User: The target is an Hpt domain-containing protein from Paracoccaceae: MGLDAFQEVVDLFFIEVEEALEALMHGPGLEAQLHFLKGAALNLGFTEFAALCQSGETMAAAGRPREVRLHLIRAAYGTARDHFLAEWEWRLAA

The starting nanobody, numbered sequentially along its chain, is: QVQLQESGGGVVGPGGSLRLACAFSGRSVSDFIPAWFRQTPGEERDFVAAIVGLLGRTSYGDFVEGRFTITRDNAKNTVNLQMNFLKPEDTADYYCAALEIDGNYRPTLYWGQGTQVTVSS

Predicted structure:
Amino acid sequence: MGLDAFQEVVDLFFIEVEEALEALMHGPGLEAQLHFLKGAALNLGFTEFAALCQSGETMAAAGRPREVRLHLIRAAYGTARDHFLAEWEWRLAA
Amino acid sequence: QVQLQESGGGVVGPGGSLRLACAFSGRSVSDFIPAWFRQTPGEERDFVAAIVGLLGRTSYGDFVEGRFTITRDNAKNTVNLQMNFLKPEDTADYYCAALEIDGNYRPTLYWGQGTQVTVSS
């Protein structure tokens, strides 16, 4: 009953992050968007994704928001999500 | 390493309220998905509530029926469970739990020692 009890909140985490990623765009709000994504990602240990969000946040704060490579940030999330789900599903099946 | 210490258990009558607290030490609560579970003797631990993300999204076991509220206070490094409208069937040991996902996406559950809640007429 341990890990499977967390399934609903894990699903809610993905909804929260994916909605924020869909809204991610170059513009005046980008720094705050990346700050939010970084904070959310650390709650599930998505540290590589969080590091890219941090780098983008820093770049946006330095007045260079159009240089943030949003495609790479989205791809890093997808990679982290796939790895997490593979491990999560394996642990639930065991 | 993280340590979890529960407090706030006790004896109340039916319809009463209790507030449980779980203090995290060694690590920040923000590194985990905190949760509450409960257990009666001879049974498996039963899920009560969990809280995740910066927005504090929550999930509850079906038996909660809107009576309990989990909250997290990152500044105090605590997680709380407000329990209202308590029933005799809520009598159990209540455990704080914390789910860690490491950098290789491996989940680990950490547990406190528990605090007893008794609801008696």
């Amino acid at each position: 009953m341990g890990l499977d009890a967390f399934q609903e909140v894990v699903d809610l985490f993905f909804i929260e992050v994916e909605e924020a990623l869909e809204a991610l765009m170059h513009g005046p709000g980008l720094e705050a968007q990346l700050h939010f994504l970084k904070g959310a990602a650390l709650n599930l240990g998505f540290t590589e994704f969080a590091a890219l969000c941090q780098s983008g946040e820093t770049m946006a704060a330095a007045g260079r928001p159009r240089e943030v490579r949003l495609h790479l940030i989205r791809a890093a999330y997808g990679t982290a999500r796939d790895h997490f789900l593979a491990e999560w599903e394996w642990r639930l099946a065991a | 390493q993280v340590q979890l210490q529960e407090s706030g258990g006790g004896v109340v009558g039916p319809g009463g309220s209790l507030r449980l607290a779980c203090a995290f030490s060694g690590r920040s609560v923000s590194d985990f998905i905190p949760a509450w579970f409960r257990q009666t003797p001879g049974e498996e631990r039963d899920f009560v509530a969990a809280i995740v993300g910066l927005l504090g999204r929550t999930s509850y076991g079906d038996f909660v029926e809107g009576r309990f509220t989990i909250t997290r206070d990152n500044a105090k490094n605590t997680v709380n469970l407000q329990m209202n409208f308590l029933k005799p069937e809520d009598t159990a040991d209540y455990y704080c739990a914390a789910l860690e996902i490491d950098g290789n996406y491996r989940p680990t559950l950490y547990w406190g020692q528990g605090t007893q809640v008794t609801v008696s007429s």

Expert: Every structure and every gain, loss or lack of change described here is computed, not measured.

User: What does A35L/G103M/P107R do to the nanobody?

Expert: Binder A35 contacts target F6, G103 grazes target G45 and T47, and P107 rests against target L3 and R91. The combination is predicted to impair binding severely. No reliable binding mode emerges, and no single mutation can be blamed. The starting design remains the template, the best so far, on which each step builds.

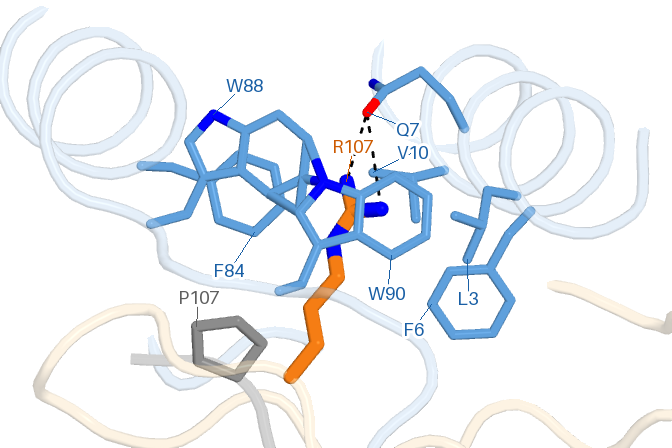
P107R is shown near target L3, F6 and W88, with the old side chain gray, the new one orange and target residues blue. The close-ups each come from a single predicted structure, whose polar contacts are dashed; the description keeps to bonds found in a majority of the models.

User: What about I101P/Y105W/L109M?

Expert: In CDR3, I101 touches target L44 and F84, Y105 meets target F46, A80, H83 and F84, and L109 covers target G2, L3 and F6. This variant is expected to be a much weaker binder. Its placement is uncertain; proline may distort the loop, or tryptophan may crowd its site.

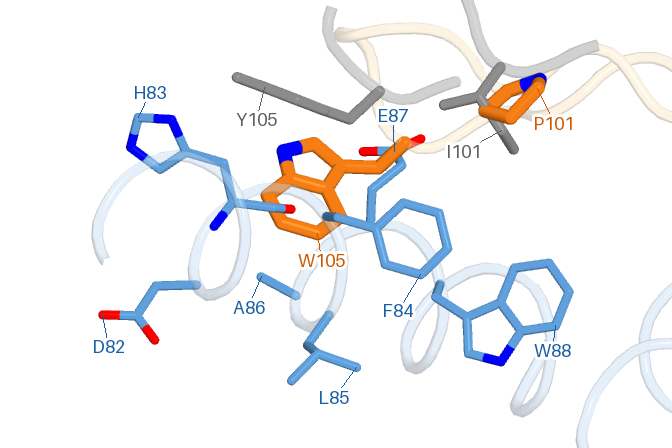
Y105W and I101P are laid onto the earlier pose beside target H83, F84 and E87.

User: And A50W?

Expert: A50 in CDR2 sits against target V9. The mutation is predicted to be strongly deleterious. The nanobody no longer docks convincingly, probably because an indole cannot fit where a methyl group sat.

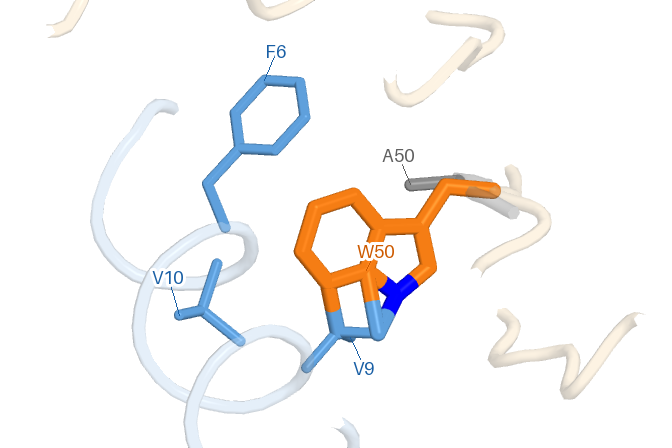
A50W appears with target F6, V9 and V10.

User: How does L54G/L55R/Y105G fare?

Expert: In CDR2, L54 contacts target F36 and G39 and hydrogen-bonds through its backbone to target E16, while L55 touches E16 and F36. Y105 occupies the target's F46 patch. Together the mutations are predicted to weaken binding greatly. There is no dependable structure, but stripping hydrophobic surface from two loops is a plausible cause.

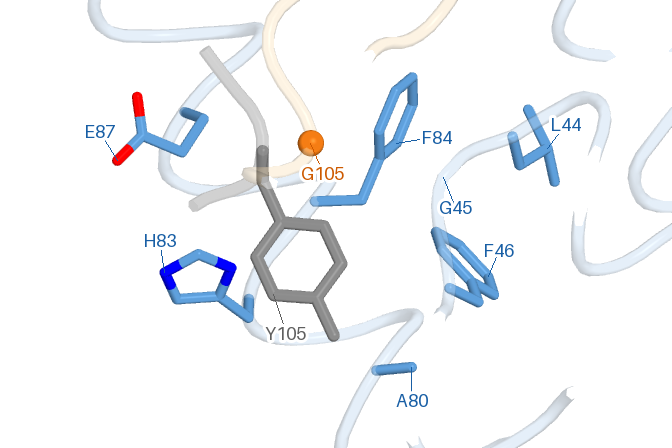
Y105G is drawn with target F46, H83 and F84.

User: What happens with G53K?

Expert: The backbone of binder G53 hydrogen-bonds to target N43. Lysine is predicted to destabilize the complex. It only brushes N43, binder S30 and F32 also lose their backbone bonds to that residue, and I33 leaves target L44. A side chain here seems to obstruct the close approach of CDR1 and CDR2.

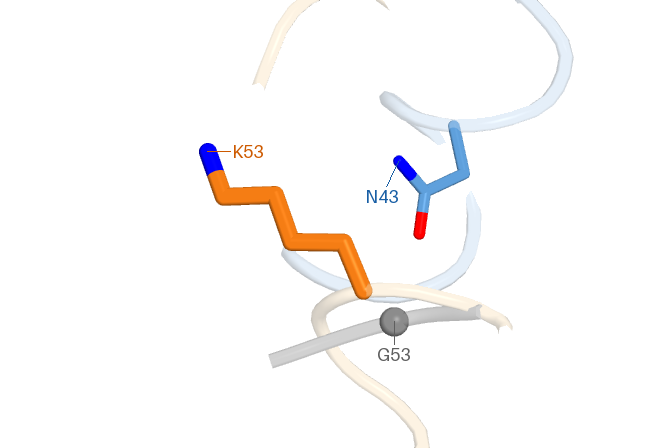
G53K is shown by target N43, with the old binder laid onto the new pose.

User: And G53N?

Expert: This replaces the same N43-bonded glycine and is also predicted to impair binding. The same contacts disappear with a smaller, uncharged residue, suggesting that space or backbone geometry matters more than charge.

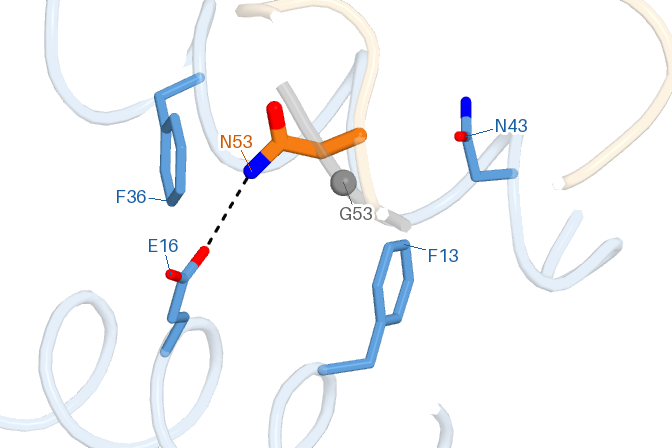
G53N appears with target F13, E16, F36 and N43.

User: What does D31N do?

Expert: D31 in CDR1 lightly touches target L42 and N43. The mutation is predicted to improve binding, and it enters the template. N31 is just as peripheral; elsewhere, P107 gains target W88 and R57 loses its salt bridge to target E16. These contacts do not explain the gain, though removing negative charge near an acidic target may help.

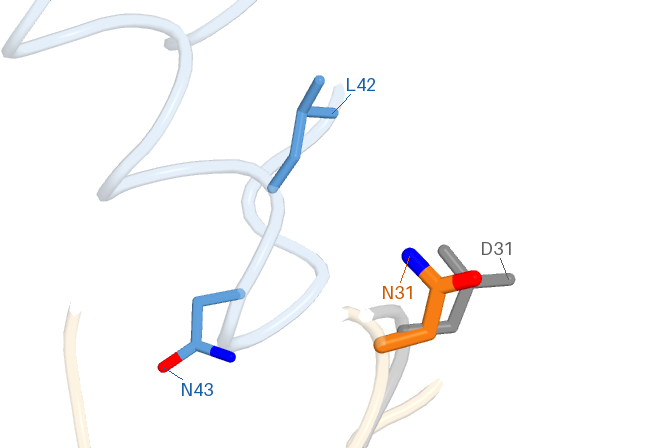
D31N is shown beside target L42 and N43.

User: What about S30P?

Expert: Binder S30 bonds to target N43 through its backbone. Proline is predicted to be deleterious. It still bonds to N43, now also backbone to backbone, so the contacts offer no explanation; its rigid ring may strain CDR1.

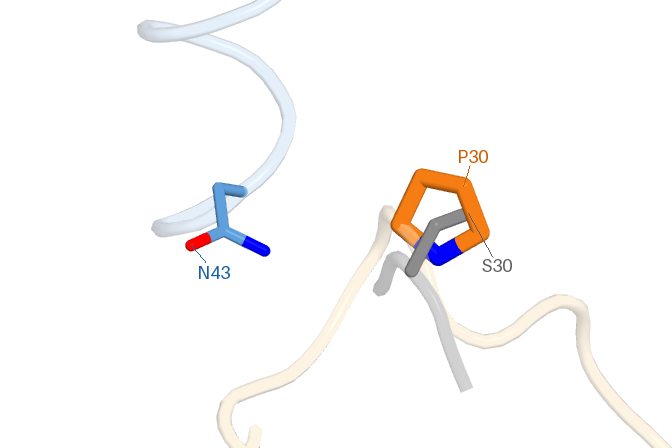
S30P is drawn with target N43.

User: And Y105F?

Expert: Binder Y105 lies against target F46, A80, H83 and F84. The change is predicted to be neutral, and the template keeps tyrosine. Phenylalanine makes the same contacts, implying that the ring matters and the hydroxyl is dispensable.

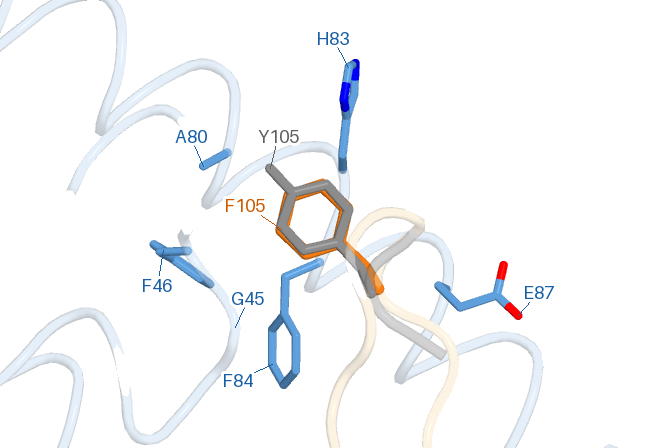
Y105F appears among target F46, A80, H83 and F84.

User: How about A35F?

Expert: Binder A35 touches target F6. Phenylalanine is predicted to destabilize the complex substantially. It reaches both F6 and V9 on the target, but I33 loses target F6 and L44, and F32 loses its bond to target N43. The added bulk probably displaces the rest of CDR1.

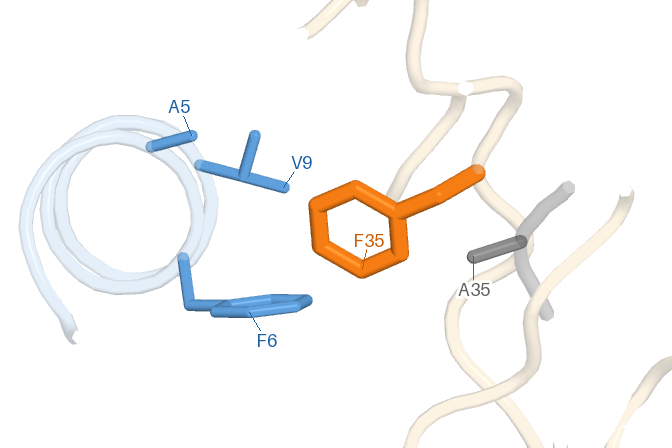
A35F is shown with target A5, F6 and V9.

User: What does R57Y do?

Expert: In this template, R57 lies along target L12 and E16 and forms a salt bridge with E19. Tyrosine is predicted to weaken binding. Of those partners it keeps only E16, and CDR1 contacts loosen too. This acidic stretch of helix likely prefers a positive charge.

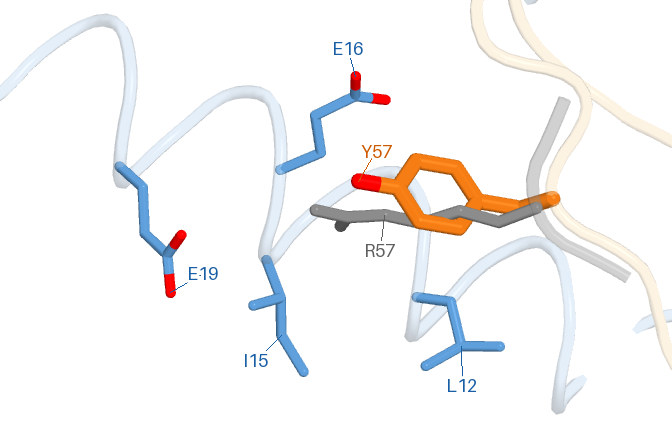
R57Y is drawn beside target L12, E16 and E19.

User: And N31S/I33Y/L109Y?

Expert: Binder N31 skims target L42 and N43, I33 contacts target F6 and L44, and L109 meets target G2 and F6. The variant is expected to be a far weaker binder. S31 makes no lasting contact, Y109 adds target L3, and Y33 trades F6 for target F13 and hydrogen-bonds to the backbone of N43 and L44. The nanobody shifts, pulling A35 off target F6 and F47 off target A5, perhaps to accommodate the larger rings.

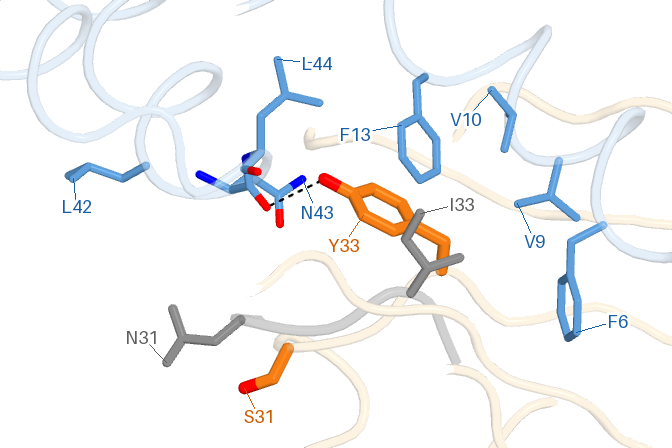
I33Y and N31S appear with target F6, F13, N43 and L44.

User: What about A50F/V52T/R57L?

Expert: Binder A50 touches target V9, V52 touches target V9 and F13, and R57 spans target L12, E16 and E19. The set is predicted to be highly deleterious. F50 spreads over V9, L12 and F13, T52 keeps only F13, and L57 meets target E16 and F36 without a salt bridge. The nanobody moves and I33 loses both hydrophobic partners. Bulk, polarity and lost charge could each contribute.

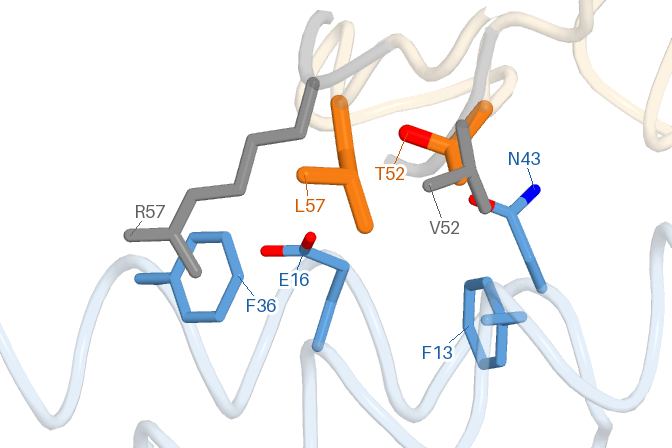
R57L and V52T are shown near target F13, E16 and F36, with the old binder laid onto the new pose.

User: How does S30G/I101V/Y105F fare?

Expert: Binder S30 bonds to target N43, I101 contacts target L44 and F84, and Y105 fills the target's F46 patch. This step is predicted to strengthen binding and becomes the template. All three positions keep their partners, although F32 loses its bond to N43. Since Y105F alone is predicted to be neutral, glycine's flexibility or valine's smaller size may be responsible, but neither is isolated.

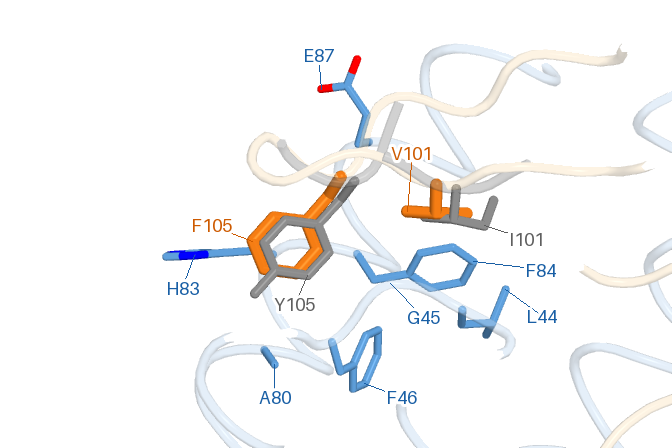
Y105F and I101V are drawn with target L44, F46 and F84.

User: What does R57Y do on this template?

Expert: Binder R57 still touches target L12 and E16 and pairs with E19. Here the mutation is predicted to impair binding sharply. Tyrosine again retains only E16, while L54 slips off target A40 and L55 no longer rests against E16. The lost charge pairing is again a likely cause.

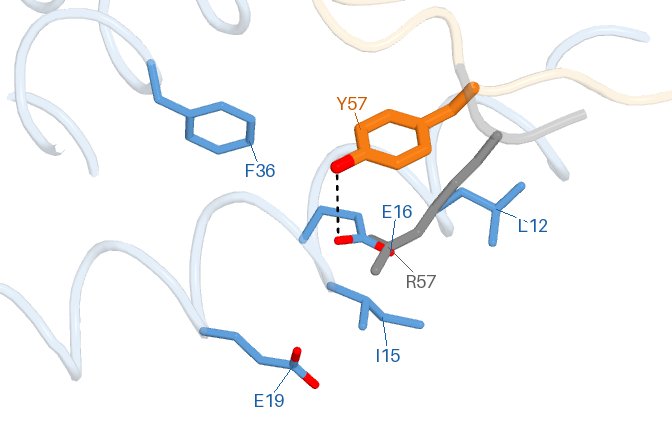
R57Y appears with target L12, E16, E19 and F36.

User: And G56D?

Expert: Binder G56 has no persistent contact with the target. Aspartate is predicted to be neutral and is not carried forward. R57 gains a salt bridge to target E16, but D56 itself stays clear of the target, probably explaining the tolerance.

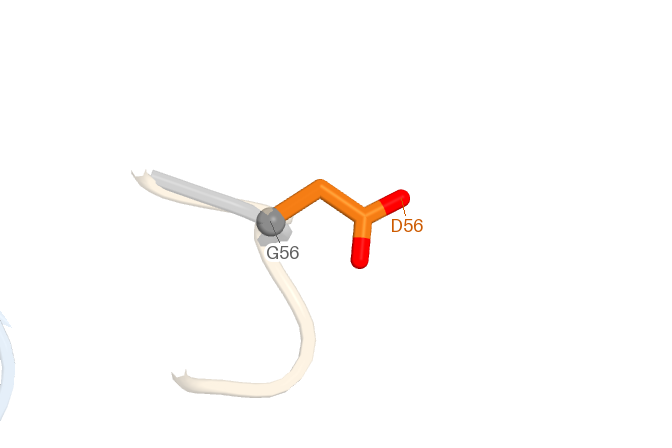
G56D is shown with no target residue near enough to draw.

User: What about V52T alone?

Expert: Binder V52 nestles against target V9 and F13. Threonine is predicted to weaken binding markedly. It contacts target L12 instead, and L54 and L55 lose their backbone bonds to target E16. As threonine and valine are similar in size, the likely problem is a hydroxyl in a hydrophobic site.

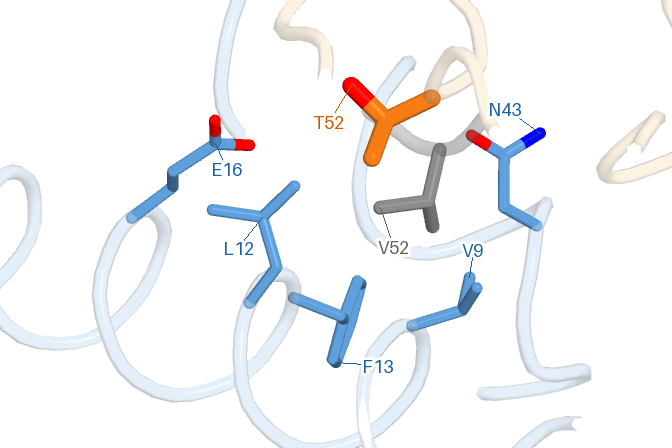
V52T is drawn among target V9, L12, F13 and E16.

User: And L54F?

Expert: Binder L54 contacts target F36, G39 and A40, with a backbone bond to target E16. Phenylalanine is predicted to be beneficial and joins the template. It keeps that bond and lies against target H35 and F36, while R57 gains a salt bridge to E16. An aromatic side chain may suit those two rings better.

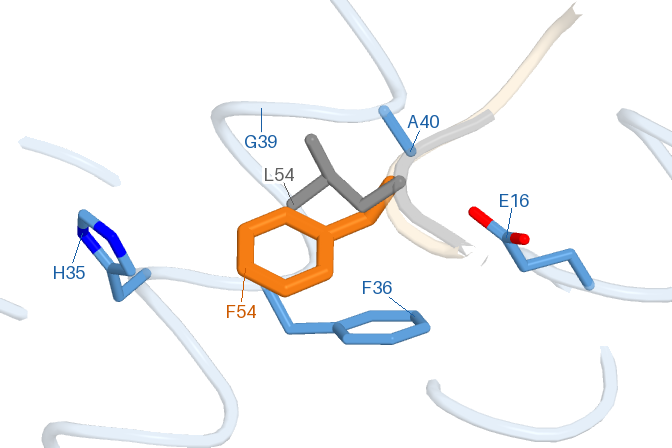
L54F appears beside target E16, H35 and F36.

User: What does F105Q do?

Expert: Binder F105 sits against target F46, A80, H83 and F84. Glutamine is predicted to destabilize the complex severely. No credible docked arrangement remains, suggesting that a flexible amide cannot replace the ring on this largely hydrophobic patch.

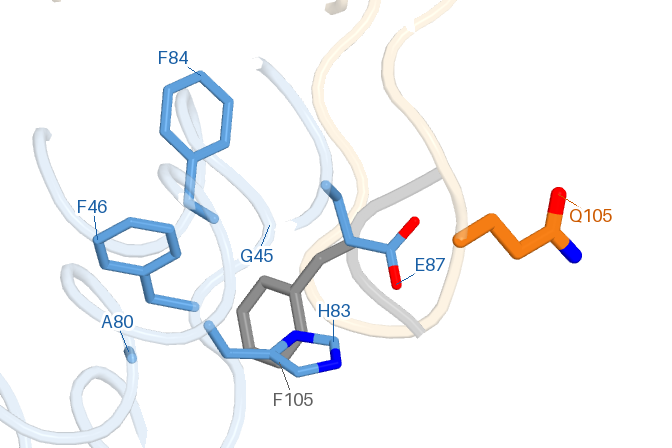
F105Q is shown with target F46, A80, H83 and F84.

User: Which design comes out best overall?

Expert: The S30G/D31N/L54F/I101V/Y105F variant, which is expected to be a much stronger binder than the starting nanobody: QVQLQESGGGVVGPGGSLRLACAFSGRSVGNFIPAWFRQTPGEERDFVAAIVGFLGRTSYGDFVEGRFTITRDNAKNTVNLQMNFLKPEDTADYYCAALEVDGNFRPTLYWGQGTQVTVSS

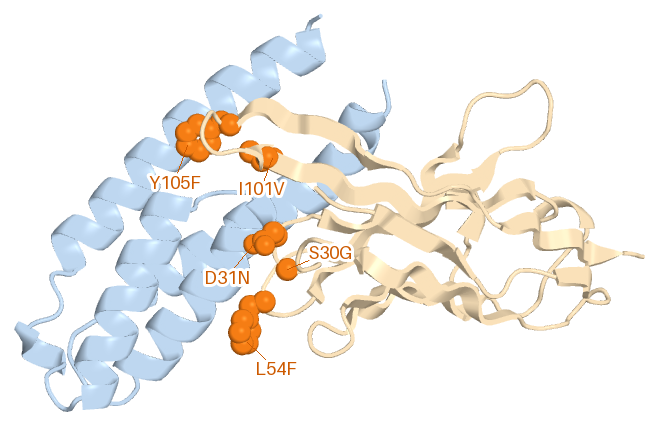
The final complex shows the target in pale blue and the binder in pale orange, with mutated side chains as orange spheres.

User: What does this target want from a binder?

Expert: The predictions favor hydrophobic side chains of well-matched size: a phenyl ring at binder 105 for target F46, A80, H83 and F84, another at 54 for target H35 and F36, and valine at 52 for target V9 and F13. Aliphatic residues at binder 33, 99, 101 and 109 cover the surface around target F6, L44 and W88.

For polar contacts, they favor arginine at binder 57 near target E16 and E19, and glycine at 53, which appears to let the loop backbones bond to target N43. Asparagine is preferred over aspartate at binder 31, while G30 and V101 are supported only together with F105.

They disfavor bulk at binder 35 and 50, side chains at 53, proline at 30, polar replacements at 52 and 105, and losing the positive charge at 57.